The target is the valyl-tRNA synthetase modifier from Straboviridae: MKYLIALLFVPMISIGTPMEDAINAAKYFCKEDKECIDILAIELDSSYYEGTKDSKNKNKYAALKKKETSLEDLCEKAPDSGICETYKLALMERYIAGITR

The starting binder is a nanobody: QVQLVESGGGLVQAGGSLRLSCAASGRTSSINAMAWFRQAPGKEREFVAAVSEGGDARYADSVKGRFTISRDNAKNTVFLQMNSLKPEDTAVYYCAASDYSKSGSITDLFLYWGQGTQVTVSS

The predicted pose of the binder on its target:
Amino acid sequence: MKYLIALLFVPMISIGTPMEDAINAAKYFCKEDKECIDILAIELDSSYYEGTKDSKNKNKYAALKKKETSLEDLCEKAPDSGICETYKLALMERYIAGITR
Amino acid sequence: QVQLVESGGGLVQAGGSLRLSCAASGRTSSINAMAWFRQAPGKEREFVAAVSEGGDARYADSVKGRFTISRDNAKNTVFLQMNSLKPEDTAVYYCAASDYSKSGSITDLFLYWGQGTQVTVSS
Repeated sequence: MKYLIALLFVPMISIGTPMEDAINAAKYFCKEDKECIDILAIELDSSYYEGTKDSKNKNKYAALKKKETSLEDLCEKAPDSGICETYKLALMERYIAGITR
Repeated sequence: QVQLVESGGGLVQAGGSLRLSCAASGRTSSINAMAWFRQAPGKEREFVAAVSEGGDARYADSVKGRFTISRDNAKNTVFLQMNSLKPEDTAVYYCAASDYSKSGSITDLFLYWGQGTQVTVSS
């Protein structure tokens, strides 16, 4: 009986779902704008999903480099390059979370 | 370049159901999110639902519990199952898609739009 209590606390405390993580990241950019949050969370979650598809690759470094290159021009025409570069990092972080799962 | 074509709109009585489809063609390998928007006469276009490449979905509060978005990545098609329809759901429904390699603005993520399909819910 004592082991069951310890097991219940460990896994539930430390892990959010991929969609919960995407929503939390979207809130940084969207603040309280629910439509913005919903749309950005879907974009960020898609980056996570791409990472999970690539998690079977033997050369994860090459996959990471390919993803980074695919985003290279993302911020070229952005009206605020600082915010856009931060969003690009969020996309990369979600991809890394997926590929390392 | 991606082209989106909606189908499945029409006239339905309140309480009824309708299923919209949107097929993507062209350079579909870079499509990221897919979504439905709607615009009623005299109103701004509003978000309805979006689905990630992995199949996870988000919904506007006004449709949550009644509408279900899904996608078939093999066919590059997104669906909107609309149940318990209300007269206030009457609108032109637009399919939209984002491109993960071409999005340059947080405020303008959807690059590709369909022509829209009319949904009319009679009371």

The site is mostly helical. It combines hydrophobic target residues such as Ile39, Leu40 and Ile42 with the acidic Asp38, Glu43, Asp45 and Glu50, and includes a loop from Lys77 to Pro79. Numbering runs sequentially along each chain, without an antibody scheme. All structures and binding outcomes here are model predictions, and none has been measured. Each trial makes one substitution in the reference, the best design so far, which is initially the starting nanobody.

Q: The binder's Ser101, in CDR3, only grazes target Ser70. What happens with asparagine in place of Ser101?

A: Predicted affinity stays about the same, and serine remains. Asparagine brushes target Ser70 and Leu74, probably too lightly to matter.

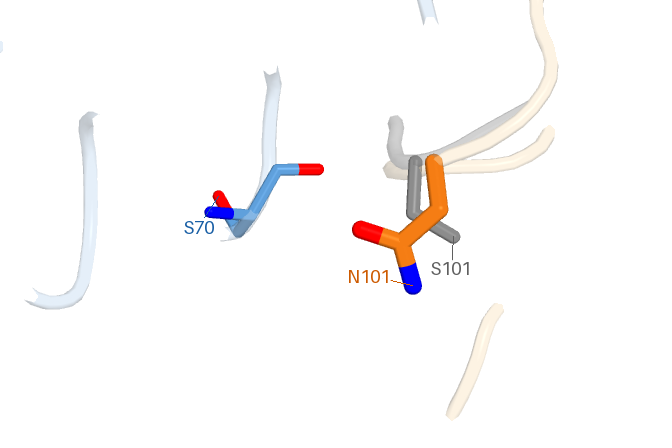
Asparagine in place of Ser101 near target Ser70, with the old side chain gray, the new one orange and target residues blue. Only one of the repeated predictions is pictured each time, with dashes for its possible hydrogen bonds; the description keeps to bonds found in a majority of the models.

Q: The binder's Ser52, in CDR2, packs against target Ile42, Asp45 and Ser46 and hydrogen-bonds to Asp45. How does leucine in place of Ser52 fare?

A: Predicted affinity falls sharply, so the reference stands. The model cannot place this variant with confidence. Leucine has no hydroxyl for the hydrogen bond and is probably too large for the space.

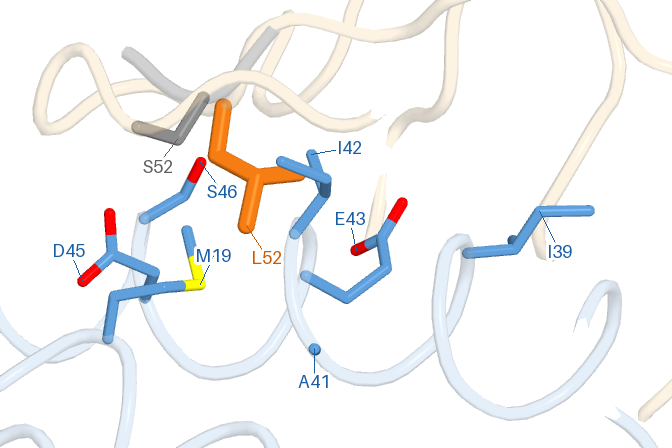
Leucine in place of Ser52, laid onto the earlier pose near target Ile42, Asp45 and Ser46.

Q: In CDR3, the binder's Ser98 hydrogen-bonds to target Glu43. What does histidine in place of Ser98 do?

A: It is expected to hurt and is dropped. Histidine keeps the bond to Glu43, but contacts shift elsewhere, with binder Tyr59 and Asp61 losing some of theirs to target Lys34. The larger ring may nudge the nanobody out of position.

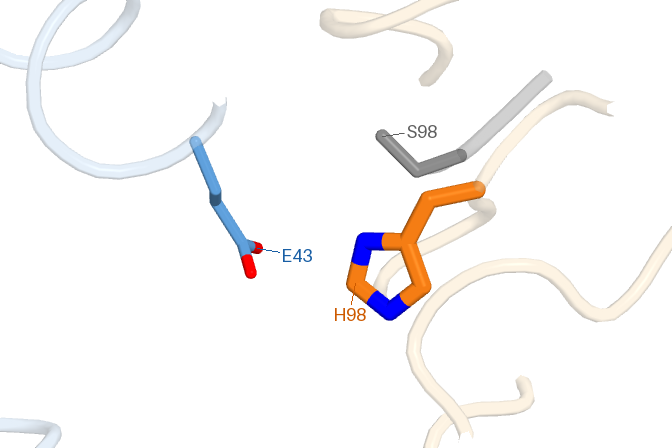
Histidine in place of Ser98, with target Glu43.

Q: The binder's Ser103, also in CDR3, makes slight contact with target Leu74. What follows from valine in place of Ser103?

A: Predicted binding is weaker, and serine stays. Valine does pack against Leu74, so the contacts do not explain the loss.

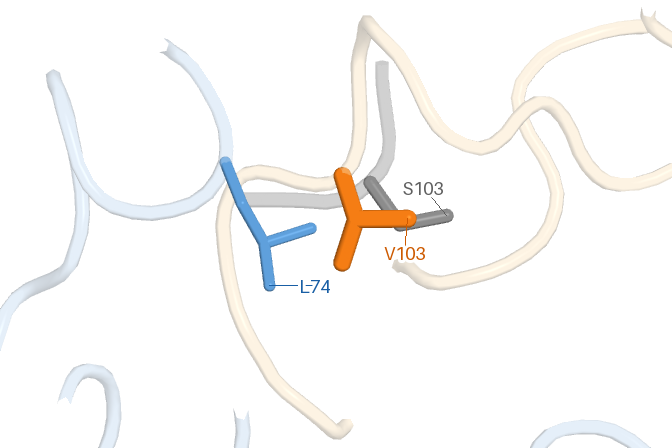
Valine in place of Ser103, with target Leu74.

Q: In CDR1, the binder's Asn32 hydrogen-bonds to target Glu43 and Ser46. What about methionine in place of Asn32?

A: There is little change in predicted affinity, and the reference is retained. Methionine loses the bond to Glu43 but bonds to Ser46 through the backbone, suggesting that the asparagine side chain is dispensable.

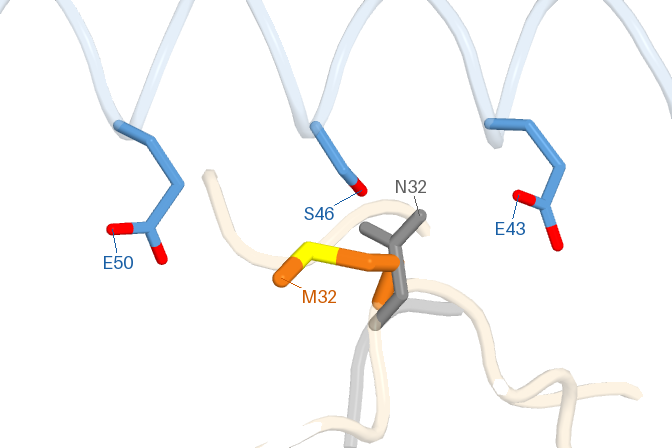
Methionine in place of Asn32, with target Glu43, Ser46 and Glu50.

Q: How does tyrosine in place of Ser98, the binder residue hydrogen-bonded to target Glu43, perform?

A: Predicted affinity is far lower, and tyrosine is discarded. No reliable binding arrangement emerges. Serine, histidine and tyrosine fare progressively worse as they grow, which points to limited room.

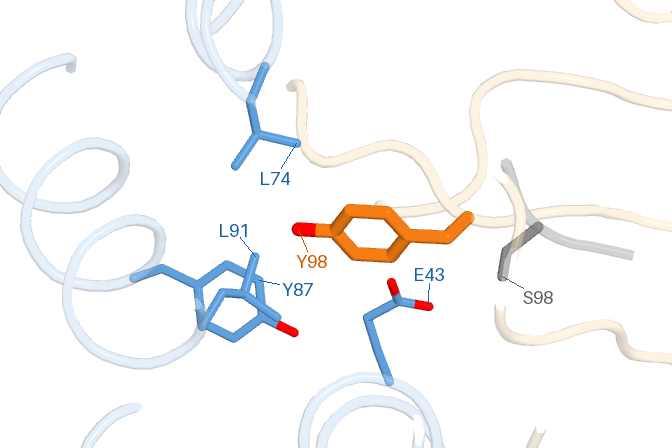
Tyrosine in place of Ser98, with target Glu43, Leu74, Tyr87 and Leu91.

Q: The binder's Arg58, in CDR2, packs against target Ile23, Asp38 and Ile42 and forms a salt bridge with Asp38, though it lies near the like-charged Lys34. What is the effect of histidine in place of Arg58?

A: Predicted binding is much weaker, so arginine stays. The variant's position on the target is uncertain. Shorter and mostly uncharged, histidine probably cannot replace either the salt bridge or the packing of arginine's long chain.

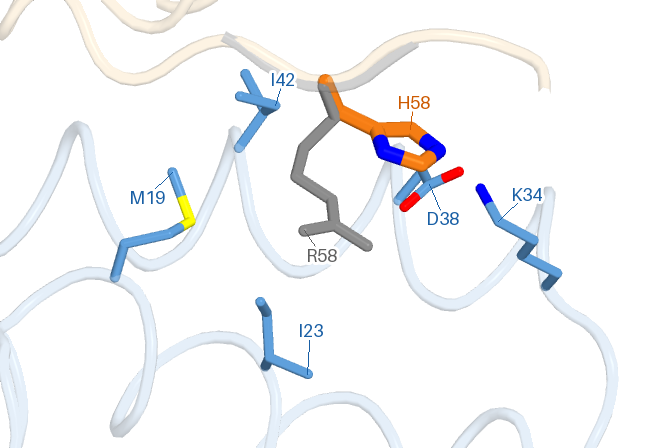
Histidine in place of Arg58, laid onto the earlier pose near target Ile23, Lys34, Asp38 and Ile42.

Q: The binder's Glu53, in CDR2, packs against target Ser46 and Tyr49, with a backbone hydrogen bond to Ser46. It forms a salt bridge with the target's Lys53 and sits near the target's Glu50. What happens with lysine in place of Glu53?

A: Predicted affinity rises, and this variant becomes the reference. Lysine keeps the Ser46 and Tyr49 contacts and now packs against Glu50, forming a salt bridge with it. Turning that repulsion into attraction apparently outweighs losing the old bridge.

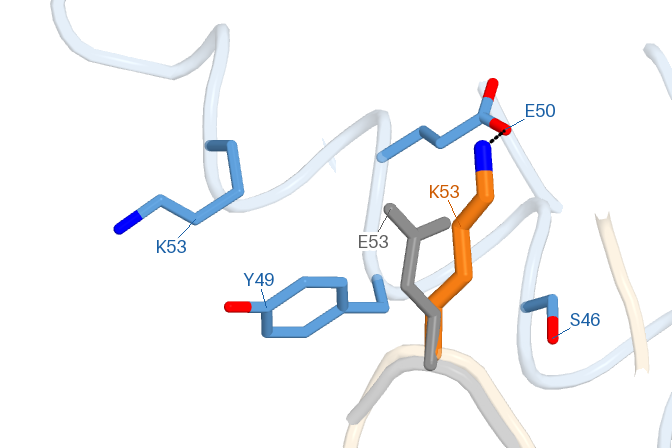
Lysine in place of Glu53, with target Ser46, Tyr49, Glu50 and Lys53.

Q: What comes of glycine in place of Ser101, where the binder just brushes target Ser70?

A: Predicted binding is essentially unchanged, and glycine is not adopted. It grazes target Glu43 and Leu74. With serine, asparagine and glycine performing alike, this side chain seems to contribute little.

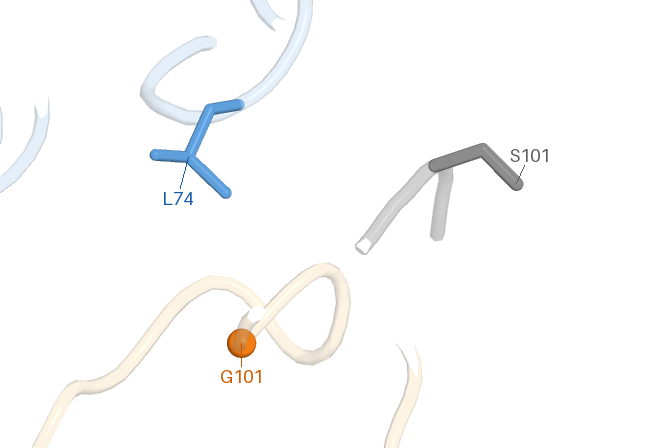
Glycine in place of Ser101 near target Leu74, with the old binder laid onto the new pose.

Q: The binder's Ser52 still lies against target Ile42, Asp45 and Ser46, hydrogen-bonded to Asp45. How does phenylalanine in place of Ser52 do?

A: It is expected to hurt badly and is set aside. The nanobody docks differently, with the ring against target Ile39, Ile42 and Glu43 and no bond from this position to Asp45. The original arrangement probably cannot accommodate it.

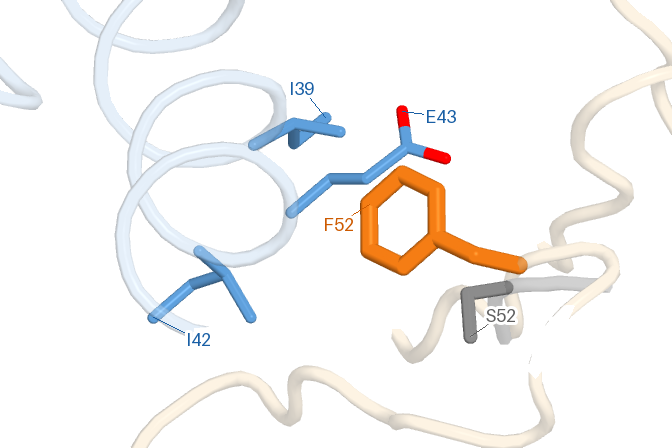
Phenylalanine in place of Ser52 near target Ile39, Ile42 and Glu43, with the old binder laid onto the new pose.

Q: And lysine in place of Ser52, the binder's hydrogen-bonding partner for target Asp45?

A: Predicted affinity falls steeply, leaving serine in place. The model settles on no trustworthy complex. A positive charge could in principle pair with Asp45, so the likelier obstacle is size, as with leucine and phenylalanine.

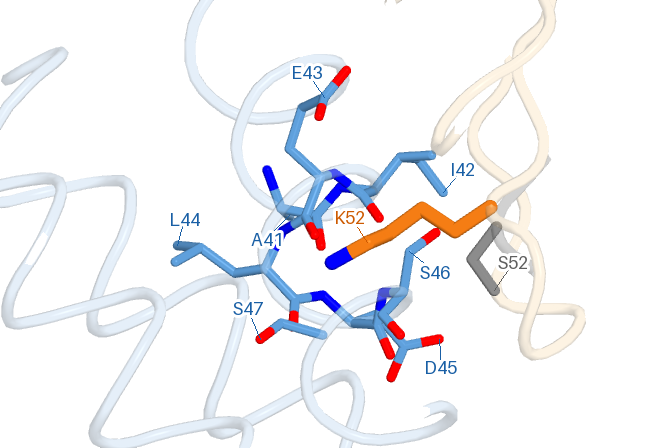
Lysine in place of Ser52, laid onto the earlier pose near target Ile42, Asp45 and Ser46.

Q: In CDR2, the binder's Gly54 lightly touches target Tyr49. What does serine in place of Gly54 bring?

A: Predicted affinity is lower, so glycine is kept. Serine hydrogen-bonds to target Asp45 and packs against Tyr49, but binder Ser52 loses its packing on target Ser46. The loop may need a backbone shape that glycine adopts more easily.

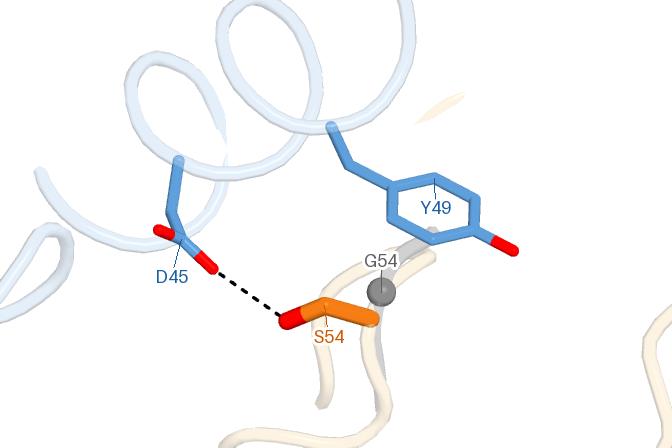
Serine in place of Gly54, with target Asp45 and Tyr49.

Q: The binder's Asp56, in CDR2, packs against target Met19 and lies close to target Asp45. How does asparagine in place of Asp56 compare?

A: Predicted binding is stronger, and the reference now carries both Lys53 and Asn56. Asparagine keeps the Met19 contact, packs against Asp45 and hydrogen-bonds to it. The likely benefit is that a similarly sized hydrogen-bond donor replaces a repelling negative charge.

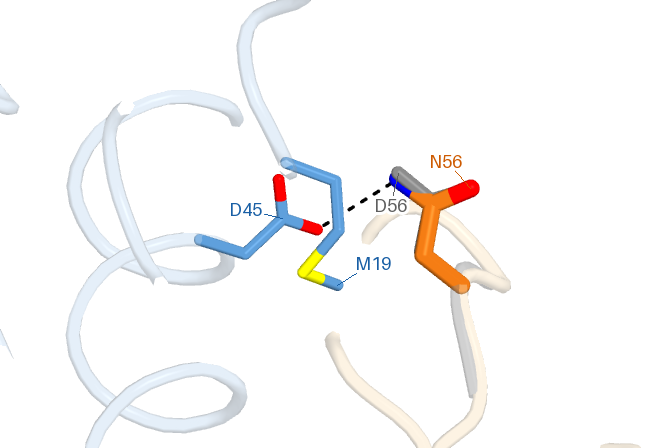
Asparagine in place of Asp56, with target Met19 and Asp45.

Q: The binder's Leu109, in CDR3, rests on target Leu40 and Glu43. What results from alanine in place of Leu109?

A: Predicted affinity holds roughly steady, and leucine remains. Alanine only skims target Ile39 and Glu43, so leucine's packing appears to add little.

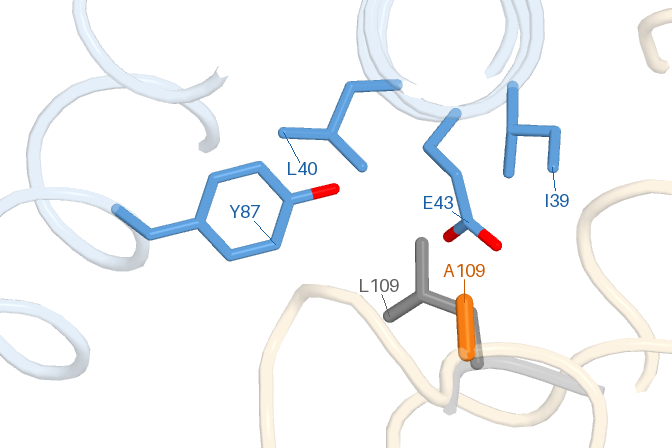
Alanine in place of Leu109, with target Ile39, Leu40, Glu43 and Tyr87.

Q: The binder's Ala57, in CDR2, has only glancing contact with target Ile42. What about tyrosine in place of Ala57?

A: The substitution is expected to hurt and is not kept. Tyrosine also just grazes Ile42, so its bulk adds no packing, but the contacts leave the decline unexplained.

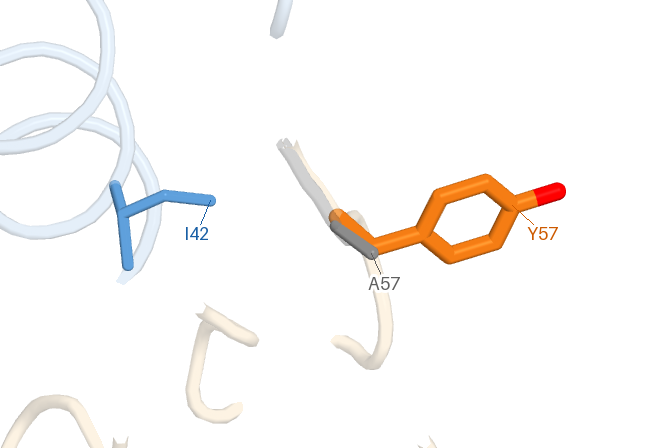
Tyrosine in place of Ala57, with target Ile42.

Q: The binder's Lys102, in CDR3, has no consistent contact with the target. What does arginine in place of Lys102 do?

A: Predicted affinity rises, and Arg102 joins the reference. Arginine forms a salt bridge with target Glu43 and packs against Leu74. Binder Tyr100 and Ser103 gain packing on target Glu43 and Lys77, respectively, while binder Asn32 loses its bond to Glu43. The charge is unchanged, so arginine's reach and broad, hydrogen-bonding tip probably make the difference.

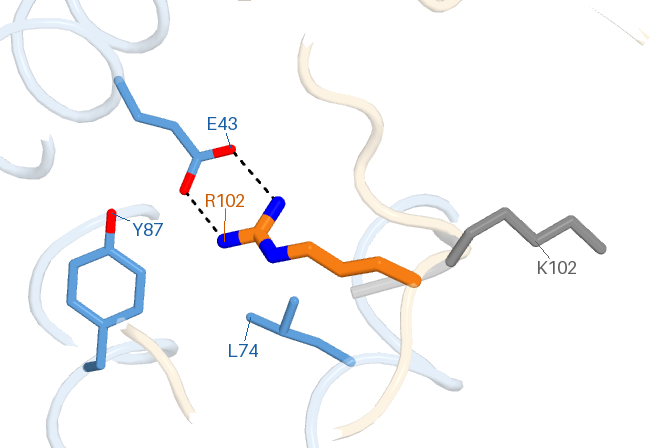
Arginine in place of Lys102, with target Glu43, Leu74 and Tyr87.

Q: The binder's Arg102 now pairs with target Glu43 and rests on Leu74. How does phenylalanine in place of Arg102 fare?

A: Predicted binding is weaker, so arginine stays. The ring packs against target Phe29, Cys36, Leu40, Ile83 and Tyr87, but the salt bridge is gone, and binder Ser103 and Ser105 lose their packing on the target's loop. The new hydrophobic contacts apparently do not repay those losses.

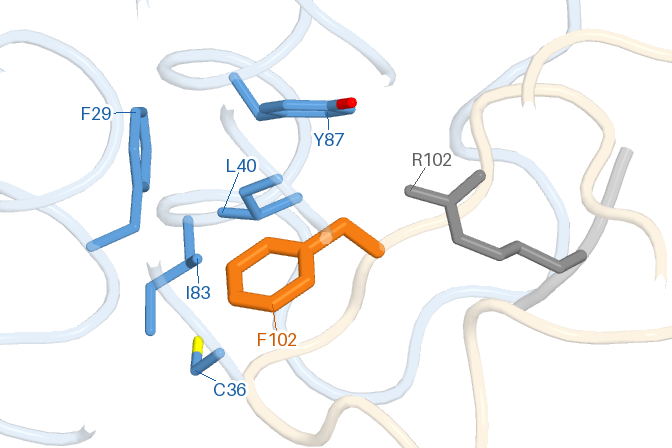
Phenylalanine in place of Arg102 near target Phe29, Leu40 and Tyr87, with the old binder laid onto the new pose.

Q: The binder's Ser52 keeps its contacts with target Ile42, Asp45 and Ser46. With Asn56 and Arg102 now in the reference, what happens with phenylalanine in place of Ser52?

A: Predicted affinity is again far lower, and serine is retained. This time no dependable docking is found. The gains elsewhere do not seem to make room for a large side chain here.

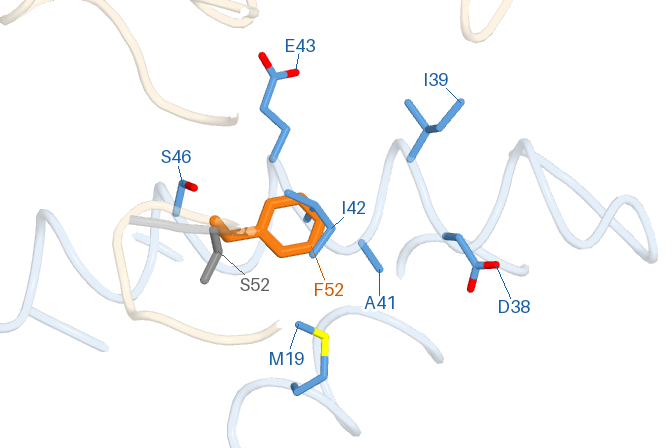
Phenylalanine in place of Ser52, laid onto the earlier pose near target Ile39, Ile42, Glu43 and Ser46.

Q: In CDR3, the binder's Gly104 skims target Lys77, Ala78 and Pro79. What is the effect of valine in place of Gly104?

A: Predicted affinity falls, and the reference stands. Valine makes the same faint contacts, while binder Arg102 loses its salt bridge to target Glu43 and binder Ser103 its packing on target Lys77. The branched residue probably reshapes the loop that positions them.

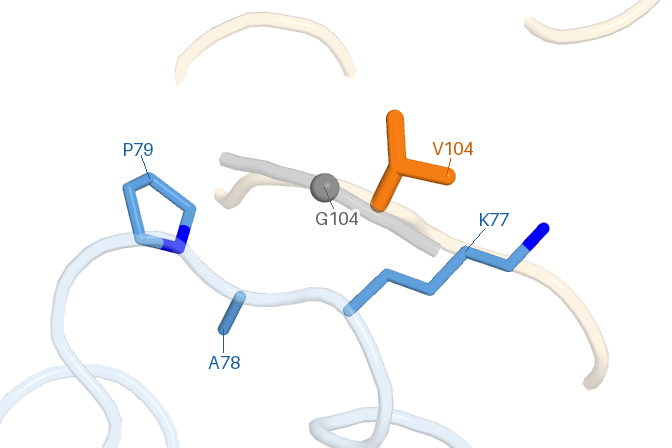
Valine in place of Gly104, with target Lys77, Ala78 and Pro79.

The best design overall carries lysine in place of Glu53, asparagine in place of Asp56 and arginine in place of Lys102. Its predicted binding is much stronger than that of the starting nanobody, and its interface is modelled with confidence.

Its sequence is: QVQLVESGGGLVQAGGSLRLSCAASGRTSSINAMAWFRQAPGKEREFVAAVSKGGNARYADSVKGRFTISRDNAKNTVFLQMNSLKPEDTAVYYCAASDYSRSGSITDLFLYWGQGTQVTVSS

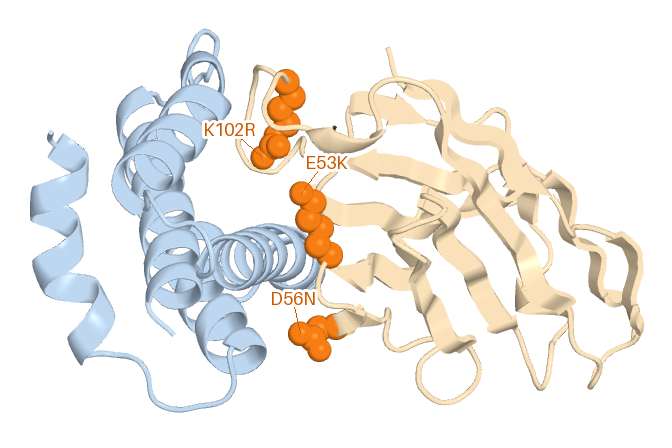
The whole final complex, with the target pale blue, the binder pale orange and the side chains that differ from the start as orange spheres.

For this target, the predictions favor a binder that meets the acidic residues with positive charges or hydrogen-bond donors. Binder Lys53 pairs with target Glu50, Arg58 with Asp38 and Arg102 with Glu43, while binder Ser52 and Asn56 both hydrogen-bond to target Asp45. Binder Phe47, Ala50, Ile106 and Phe110 cover hydrophobic surface around target Phe29, Ile39 and Ile42, although no trial tests them.

The predictions also favor keeping small serines at binder positions 52 and 98, alanine at 57, serine at 103 and glycines at 54 and 104. Positions 32, 101 and 109 tolerate the substitutions tried. They disfavor negative charge facing target Asp45 or Glu50, replacing either arginine with the ring side chains tried, and above all bulk at positions 52 and 98. An added contact is not enough on its own, since several variants gain one and still have lower predicted affinity.